How does a helical binder hold on to a surface where small hydrophobic side chains sit among polar groups and exposed backbone? It has to cover the greasy patches while offering partners to the polar atoms it shields from water. That is the problem posed by this site on a DUF4468 domain-containing protein from Chitinophagaceae.

Target sequence: MKKASVYIAILFGMLPLFMSAQTDTKGSVITASNEVLEGTIKDQLQKKGNILFTNASGNKKLYSPAELSEFSINGIRYVSYANDFYKVVTTGSKAILYIRVTDNSGKLLYNGAEMVTVSTAEGKSGDYYLQLKTDAQLNWLSKKNFNDVIINLCADCSAVISNIKSGQFDYTQVTKLIEQYNNCQ

Starting design, a 68-residue minibinder: MEHMSIEEIIMRIKRVEPQIEVFMKAKEKQEKKGNDKAAKKLQKLISIHQARKEKLEIMLAERKREEQ

Computed backbone of the complex, before any changes:
Amino acid sequence: MKKASVYIAILFGMLPLFMSAQTDTKGSVITASNEVLEGTIKDQLQKKGNILFTNASGNKKLYSPAELSEFSINGIRYVSYANDFYKVVTTGSKAILYIRVTDNSGKLLYNGAEMVTVSTAEGKSGDYYLQLKTDAQLNWLSKKNFNDVIINLCADCSAVISNIKSGQFDYTQVTKLIEQYNNCQ
Amino acid sequence: MEHMSIEEIIMRIKRVEPQIEVFMKAKEKQEKKGNDKAAKKLQKLISIHQARKEKLEIMLAERKREEQ
């Protein structure tokens, strides 16, 4: 409790914005064994489908989606689902919107010793996925299926349905639409 | 925090279930190929995630009792 509050304040308030790309940043991981670790994270998501974690002692470990429950960088949450990492875009009372940030289809499991592939979700890196709070599944959103998926999953909010059917919101505004859905009565 | 809401616990359980499923399917594939070494490594991953799911389920049951 005390350490979580102190860490949050330090992470949110200390650093000015710099034009810094592909450097290690402060973060945390929750491993598949429920261990919470603090350290720094090097983003290898697009190139390798994993992250490089460095603890306070300088020890380094690669983490694939199979090895983590989640990780965070500068307060931005990423979760593991199937064999990929997903960035949390927005969350609320009814649903969570994600962007898939890796594409591990056909990649070897970590350690590299054996040719083993694990199934991934439909879609690709950069796509949005919608998870209802009542549902286990991350539902792939494509430009082609967007209207049908939203009409089916968000049917309990007439404002969202009306905005889809009128053309007020399309795929390029999915975040605003899901924020509206999460505020729907 | 240590004190997760019922809703958050449920969402974490929902995310771990598909991870277990994809590893189980991969393990079955390796067993059919006779790759016992790969199958054992996949079983270790499955067991880790099953233990995580069980811990979350115990948490959920405890939290539901607290709300009675």

The binder's first helix runs across target strand residues V79 and Y81 toward the loop bearing V116 and V118. Its second helix meets target A32, N34 and A66. Each design adds mutations to the template, meaning the best design so far, and is compared with it. All structures and changes in binding described here come from computation, not experiment.

## Design 1: Q19N and K55A

Q19N and K55A together leave predicted binding unchanged. In the first helix, binder Q19 hydrogen-bonds to the backbone of target P65. Asparagine, one methylene shorter, instead bonds to target S80 and the backbone of A82 and N83, and rests against Y81. In the second helix, alanine at 55 gives up most of the lysine's contact with target N34. The effects may cancel, or both may be small. Neither mutation is kept.

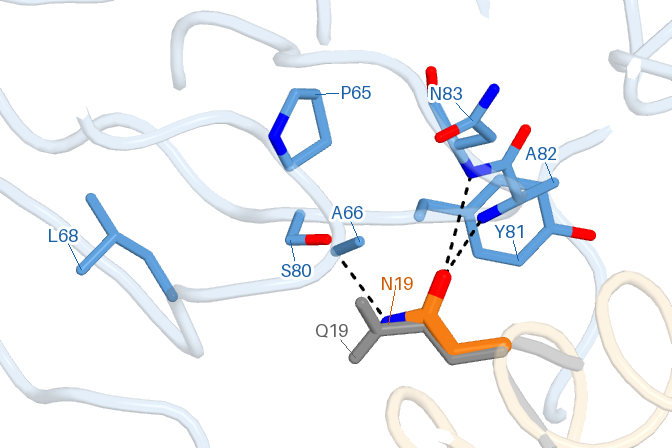
Q19N near target P65, S80, Y81, A82 and N83, with the old side chain in gray, the new one in orange and target residues in blue. Each close-up shows one of several predicted models, with close polar atoms joined by dashes; the text counts only contacts that most of the models share.

## Design 2: Q19R and R52K

Combining Q19R with R52K brings a large predicted loss. The binder can no longer be placed with confidence, so the new contacts are unknown. In the template, binder R52 lies against target A32 and hydrogen-bonds to N34 and S69. Lysine keeps the charge but lacks arginine's broad set of hydrogen-bond donors, while arginine at 19 may be too long for its spot. Either could be responsible.

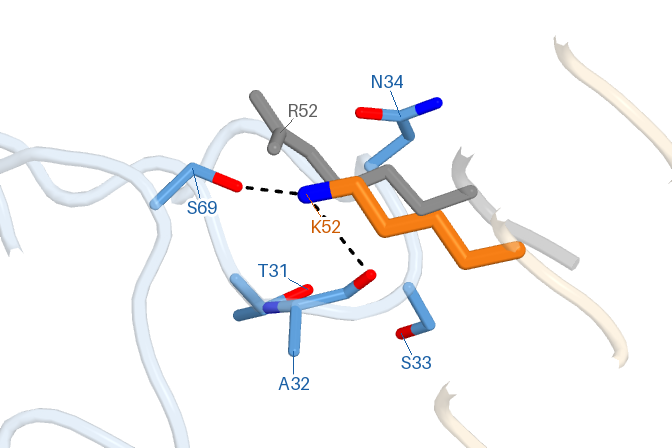
R52K beside target A32, S33, N34 and S69.

## Design 3: P18E

With P18E, predicted binding is sharply reduced, and the binder's position is again uncertain. Binder P18, in the first helix, sits against target Y81. Proline's compact, nonpolar ring suits an aromatic neighbor, whereas a carboxylate is costly to remove from water. Replacing proline may also alter the shape of the helix.

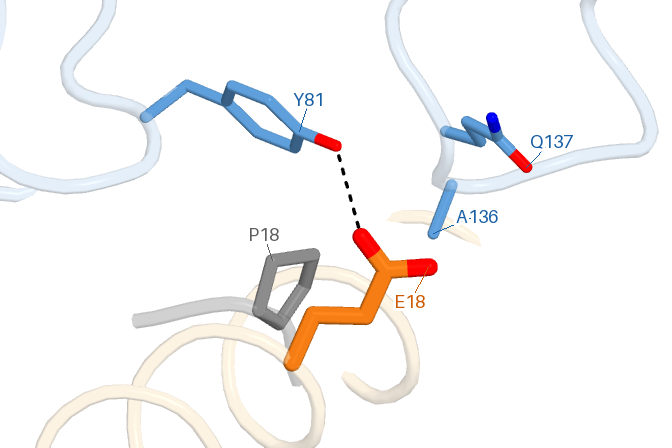
P18E beside target Y81, A136 and Q137.

## Design 4: V22A

V22A gives a predicted loss. One turn beyond P18, binder V22 touches target A82 and V118. Alanine lacks valine's branching methyl groups and probably leaves a gap between these hydrophobic residues, though no reliable model of the complex emerges to confirm it.

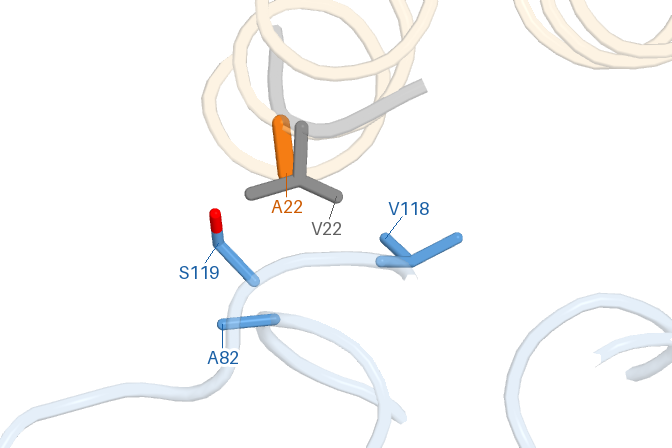
V22A beside target A82, V118 and S119.

## Design 5: K14G

K14G produces a large predicted gain and becomes the template. Binder K14 leans on target A136, while glycine only grazes A136 and Y81. The new contacts appear nearby: binder M11 makes a backbone hydrogen bond to target Q131, and binder R15 meets Y81 and bonds to Q131. These apparently outweigh losing the salt bridge from binder E7 to target K133 and the packing of R52 on target N34. Removing the long, charged lysine may let the helix settle more favorably.

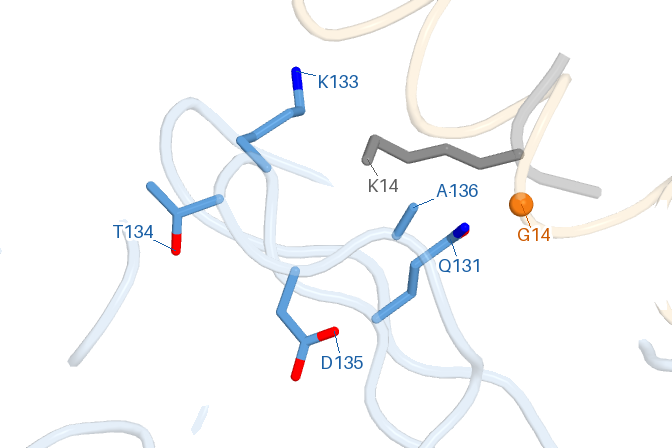
K14G beside target Q131, K133, T134 and A136.

## Design 6: R15M

Predicted binding is reduced by R15M. Binder R15 lies across target V79, Y81 and L138 and hydrogen-bonds to Y98 and Q131, but it also sits near the like charge of target R77. Methionine keeps the packing and removes the repulsion, yet forfeits the hydrogen bonds. This flexible side chain seems to offer too little in exchange.

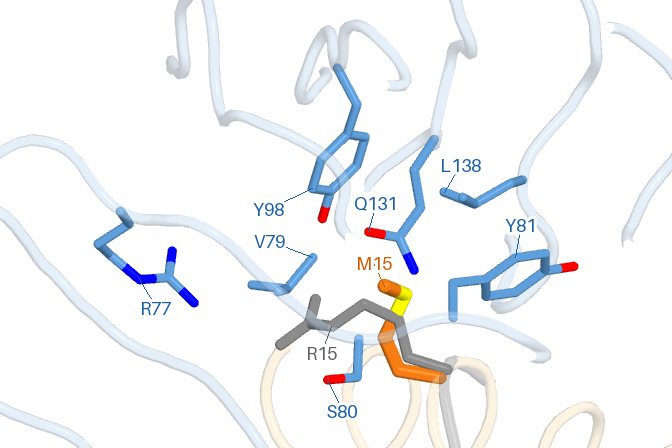
R15M among target R77, V79, Y81, Y98, Q131 and L138.

## Design 7: L45F

L45F makes no appreciable difference to predicted binding. Binder L45, in the second helix, touches target A66, and phenylalanine extends that contact to E67. A ring probably earns little by brushing a charged residue, and the template keeps leucine.

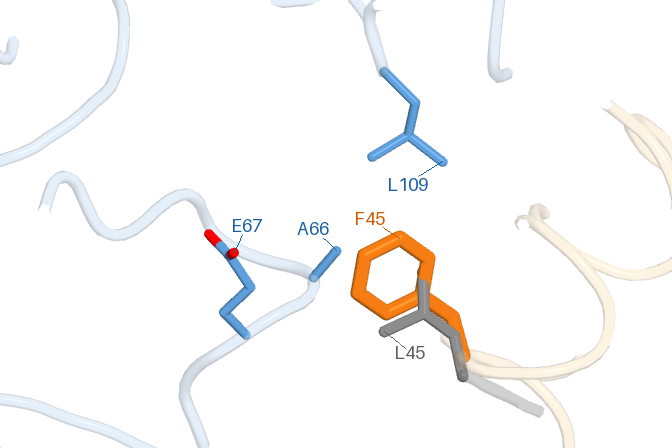
L45F beside target A66, E67 and L109.

## Design 8: Q19F and K37R

The pair Q19F and K37R causes a large predicted loss. Phenylalanine at 19 lies against target P65, A66 and S80, but loses glutamine's hydrogen bond to the P65 backbone and its packing on Y81 and A82. In the second helix, R37 reaches target E114, where lysine had no consistent partner. Covering polar backbone with a ring that cannot satisfy it is the likelier cause, although the mutations are not tested separately.

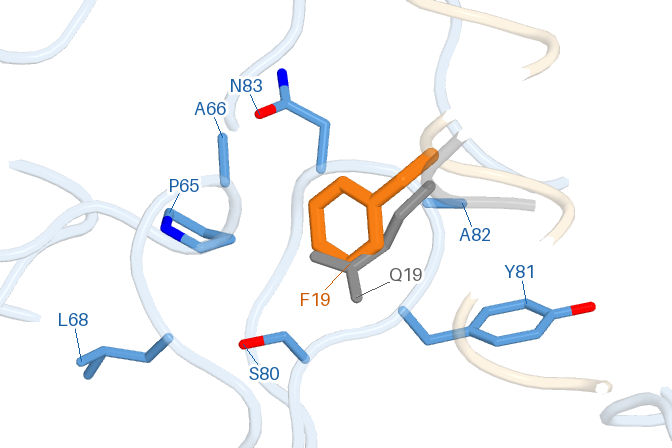
Q19F among target P65, A66, S80, Y81 and A82.

## Design 9: M11I

After M11I, predicted binding is essentially unchanged. Like methionine, isoleucine nestles against target I96, Q131 and K133 and retains the backbone hydrogen bond to Q131. Binder R15 loses its own bond to Q131 and its contact with L138, at no evident net cost. Either hydrophobic shape seems acceptable, and methionine stays.

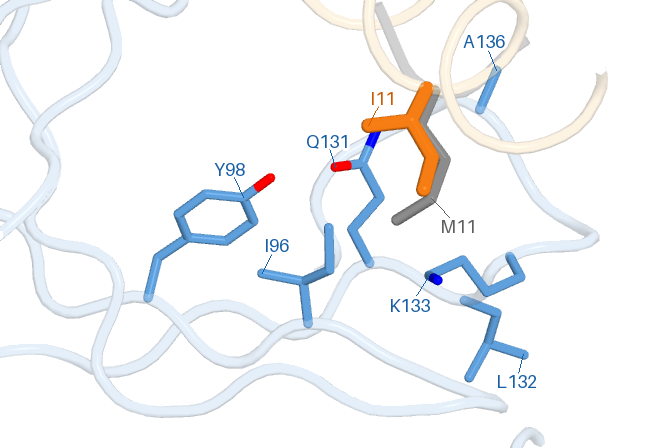
M11I beside target I96, Q131, L132 and K133.

## Design 10: F23W

F23W leads to a large predicted loss. Binder F23, in the first helix, contacts target A66 and V118, and tryptophan touches the same residues. Elsewhere, binder P18 loses contact with target A82, and binder E8 gains a salt bridge to target R77. The wide indole may nudge the helix out of place, but the contacts do not explain a drop this big.

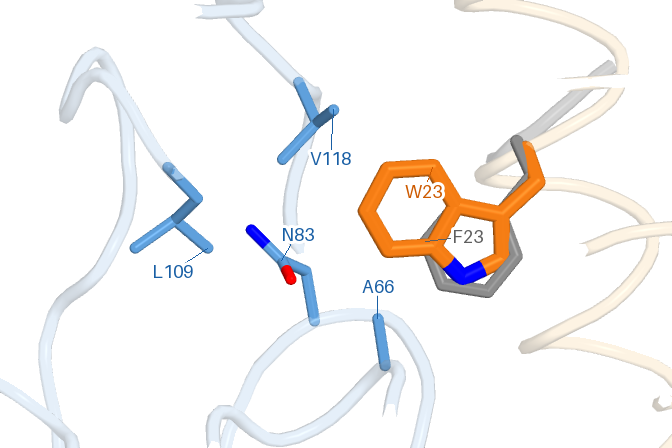
F23W among target A66, N83, L109 and V118.

## Design 11: F23Y

F23Y improves predicted binding and is carried forward. Tyrosine preserves the packing on target A66 and V118, reaches N83 and L109, and hydrogen-bonds to N83 and the A66 backbone. Binder M11 also picks up target L132. The added hydroxyl is the likely source of the gain, since it supplies a partner for nearby polar groups without widening the ring as tryptophan does.

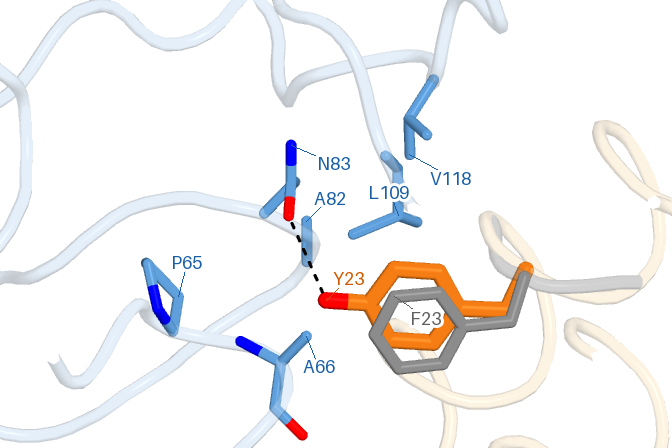
F23Y among target A66, N83, L109 and V118.

## Design 12: R15Y and N35H

Together, R15Y and N35H greatly reduce predicted binding. Tyrosine at 15 still touches target V79 and L138 and bonds to Y98, but loses the Y81 contact and the Q131 bond. In the binder's loop, histidine at 35 merely touches target E114, to which asparagine was hydrogen-bonded. Binder M11 also loses its backbone bond to Q131, and E7 parts from target K133. A rigid ring at 15 may displace this end of the helix, though N35H could share the blame.

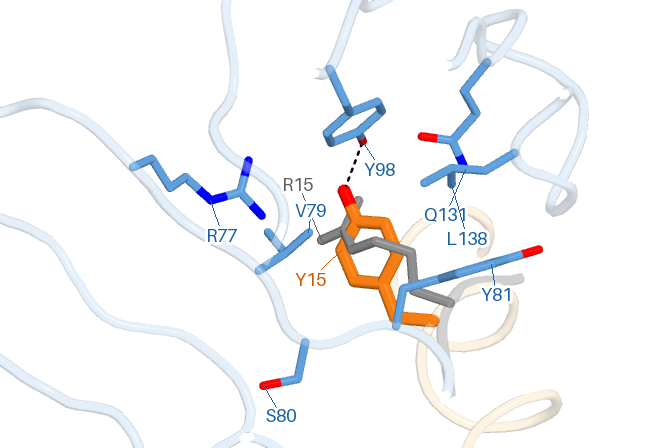
R15Y among target V79, Y81, Y98, Q131 and L138.

## Design 13: R15L and Q19N

R15L with Q19N yields a predicted gain, and both enter the template. Leucine covers target V79, Y81 and L138, giving up arginine's hydrogen bonds but also its repulsion from R77. N19 again trades the bond to target P65 for bonds to S80 and the backbone of A82 and N83. In the second helix, binder K41 gains contact with target N111, while R52 bonds to N34 and leaves A32.

Neither mutation can take the credit alone. Methionine at 15 touches the same residues as leucine yet brings a predicted loss, and Q19N shows no benefit alongside K55A. Leucine's branched shape may fit better, or the mutations may depend on each other or on the changed template.

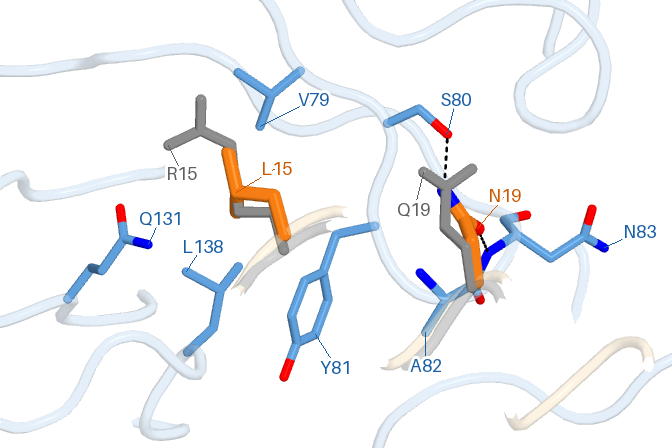
R15L and Q19N along target V79, S80, Y81, A82, N83 and L138.

## Design 14: Y23R

Y23R leaves predicted binding about level. Arginine keeps the packing on target A66 and V118 and the hydrogen bond to N83, and bonds to the backbone of A82 in place of A66. Binder N19 loses its bond to the N83 backbone, and K41 leaves target N111. Like tyrosine, arginine has a nonpolar stem and a polar tip, which may be what this position needs. Tyrosine remains.

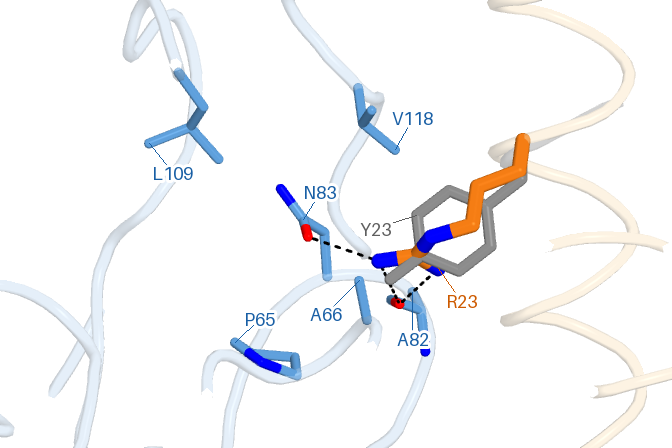
Y23R among target A66, A82, N83 and V118.

## Design 15: E7Q and A26Y

A predicted loss follows from E7Q and A26Y. Glutamine at 7 touches target K133 as glutamate does, but without the complementary charge. Binder A26 only skims target T117 and V118, whereas tyrosine presses on V116 and V118 and bonds to the V118 backbone. However, binder V22 loses V118 and S119, and L15 loses L138. The bulky ring may prop the helix away from its existing contacts, though E7Q could also contribute.

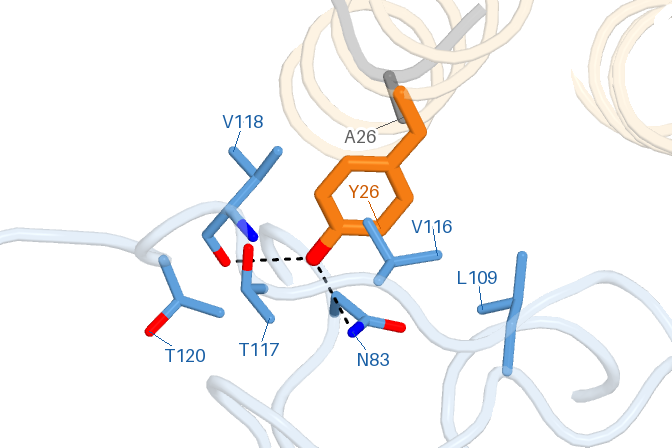
A26Y beside target V116, T117 and V118.

## Design 16: Q30L and K41N

With Q30L and K41N, predicted binding holds steady, and neither is adopted. Leucine at 30 rests on target V116 just as glutamine does. The shorter asparagine at 41 loses lysine's contacts with target N111 and A113. Binder K29 gains contact with V116 and a bond to the T117 backbone, while V22 loses S119 and Y23 loses V118. Contacts along this target loop seem to be exchanged with little net effect.

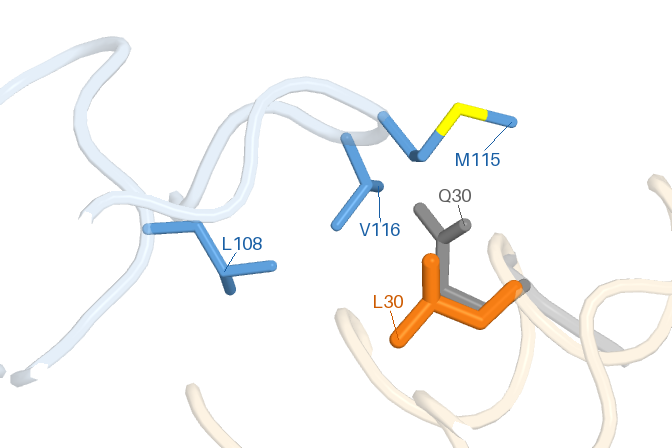
Q30L beside target L108, M115 and V116.

## Design 17: R12Q and G14Q

R12Q plus G14Q gives neither a predicted gain nor a loss, so the template stands. Glutamine at 12 gives up the salt bridge to target E70 but also escapes the repulsion from R77, which may even out. Glutamine at 14 touches target A136 and Q137, where glycine makes almost no contact. Position 14 can evidently hold a side chain, so the earlier gain may owe more to removing lysine than to glycine itself.

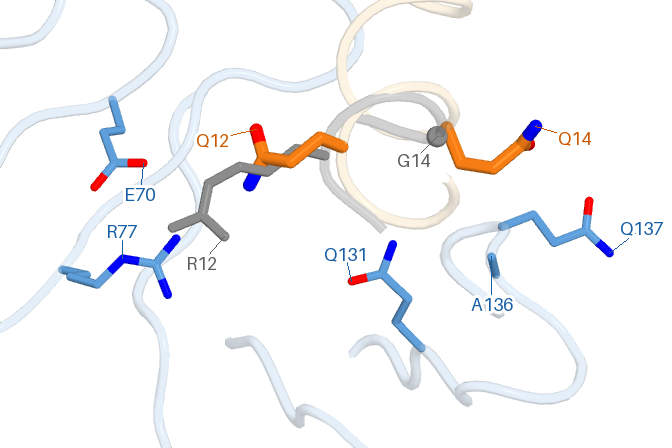
R12Q and G14Q near target E70, R77, A136 and Q137.

## What the target asks of a binder

The best design overall is design 13, which carries K14G, R15L, Q19N and F23Y. Its modelled interface is confident, and its predicted binding is much improved over the start.

Final sequence: MEHMSIEEIIMRIGLVEPNIEVYMKAKEKQEKKGNDKAAKKLQKLISIHQARKEKLEIMLAERKREEQ

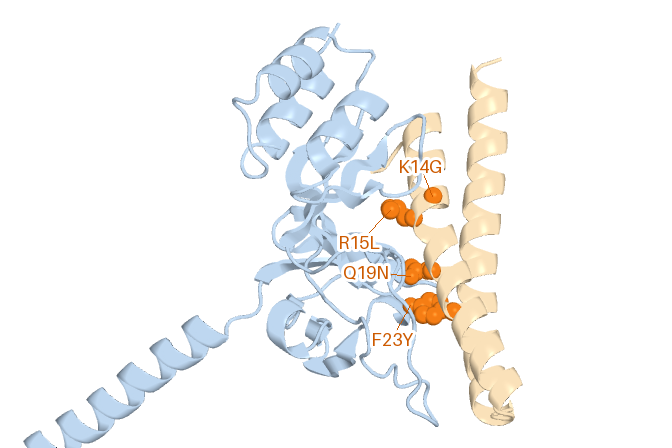
The final complex, with the target in pale blue, the binder in pale orange and side chains that differ from the start as orange spheres.

The predictions favor a first helix with closely fitting hydrophobic side chains: methionine or isoleucine at 11 against target I96, proline at 18 against Y81, and valine at 22 against A82 and V118. Leucine at 15 suits target V79, Y81 and L138, at least when paired with asparagine at 19, which bonds to S80 and the neighboring backbone. Position 23 does best with tyrosine or arginine, combining packing on target A66 and V118 with a bond to N83. At 14, glycine is preferred to lysine, and glutamine appears tolerable. The second helix contributes hydrogen bonds from H49 to the target A66 backbone and from R52 to N34 and S69, although their individual worth is untested.

The predictions argue against glutamate at 18, alanine at 22, methionine at 15 and tryptophan at 23. They also cast doubt on aromatic rings at 15, 19 and 26, arginine at 19 and lysine at 52, each seen only alongside another mutation. Overall, they favor side chains that fit without added bulk and that bring a hydrogen-bonding group wherever they cover the target's polar atoms.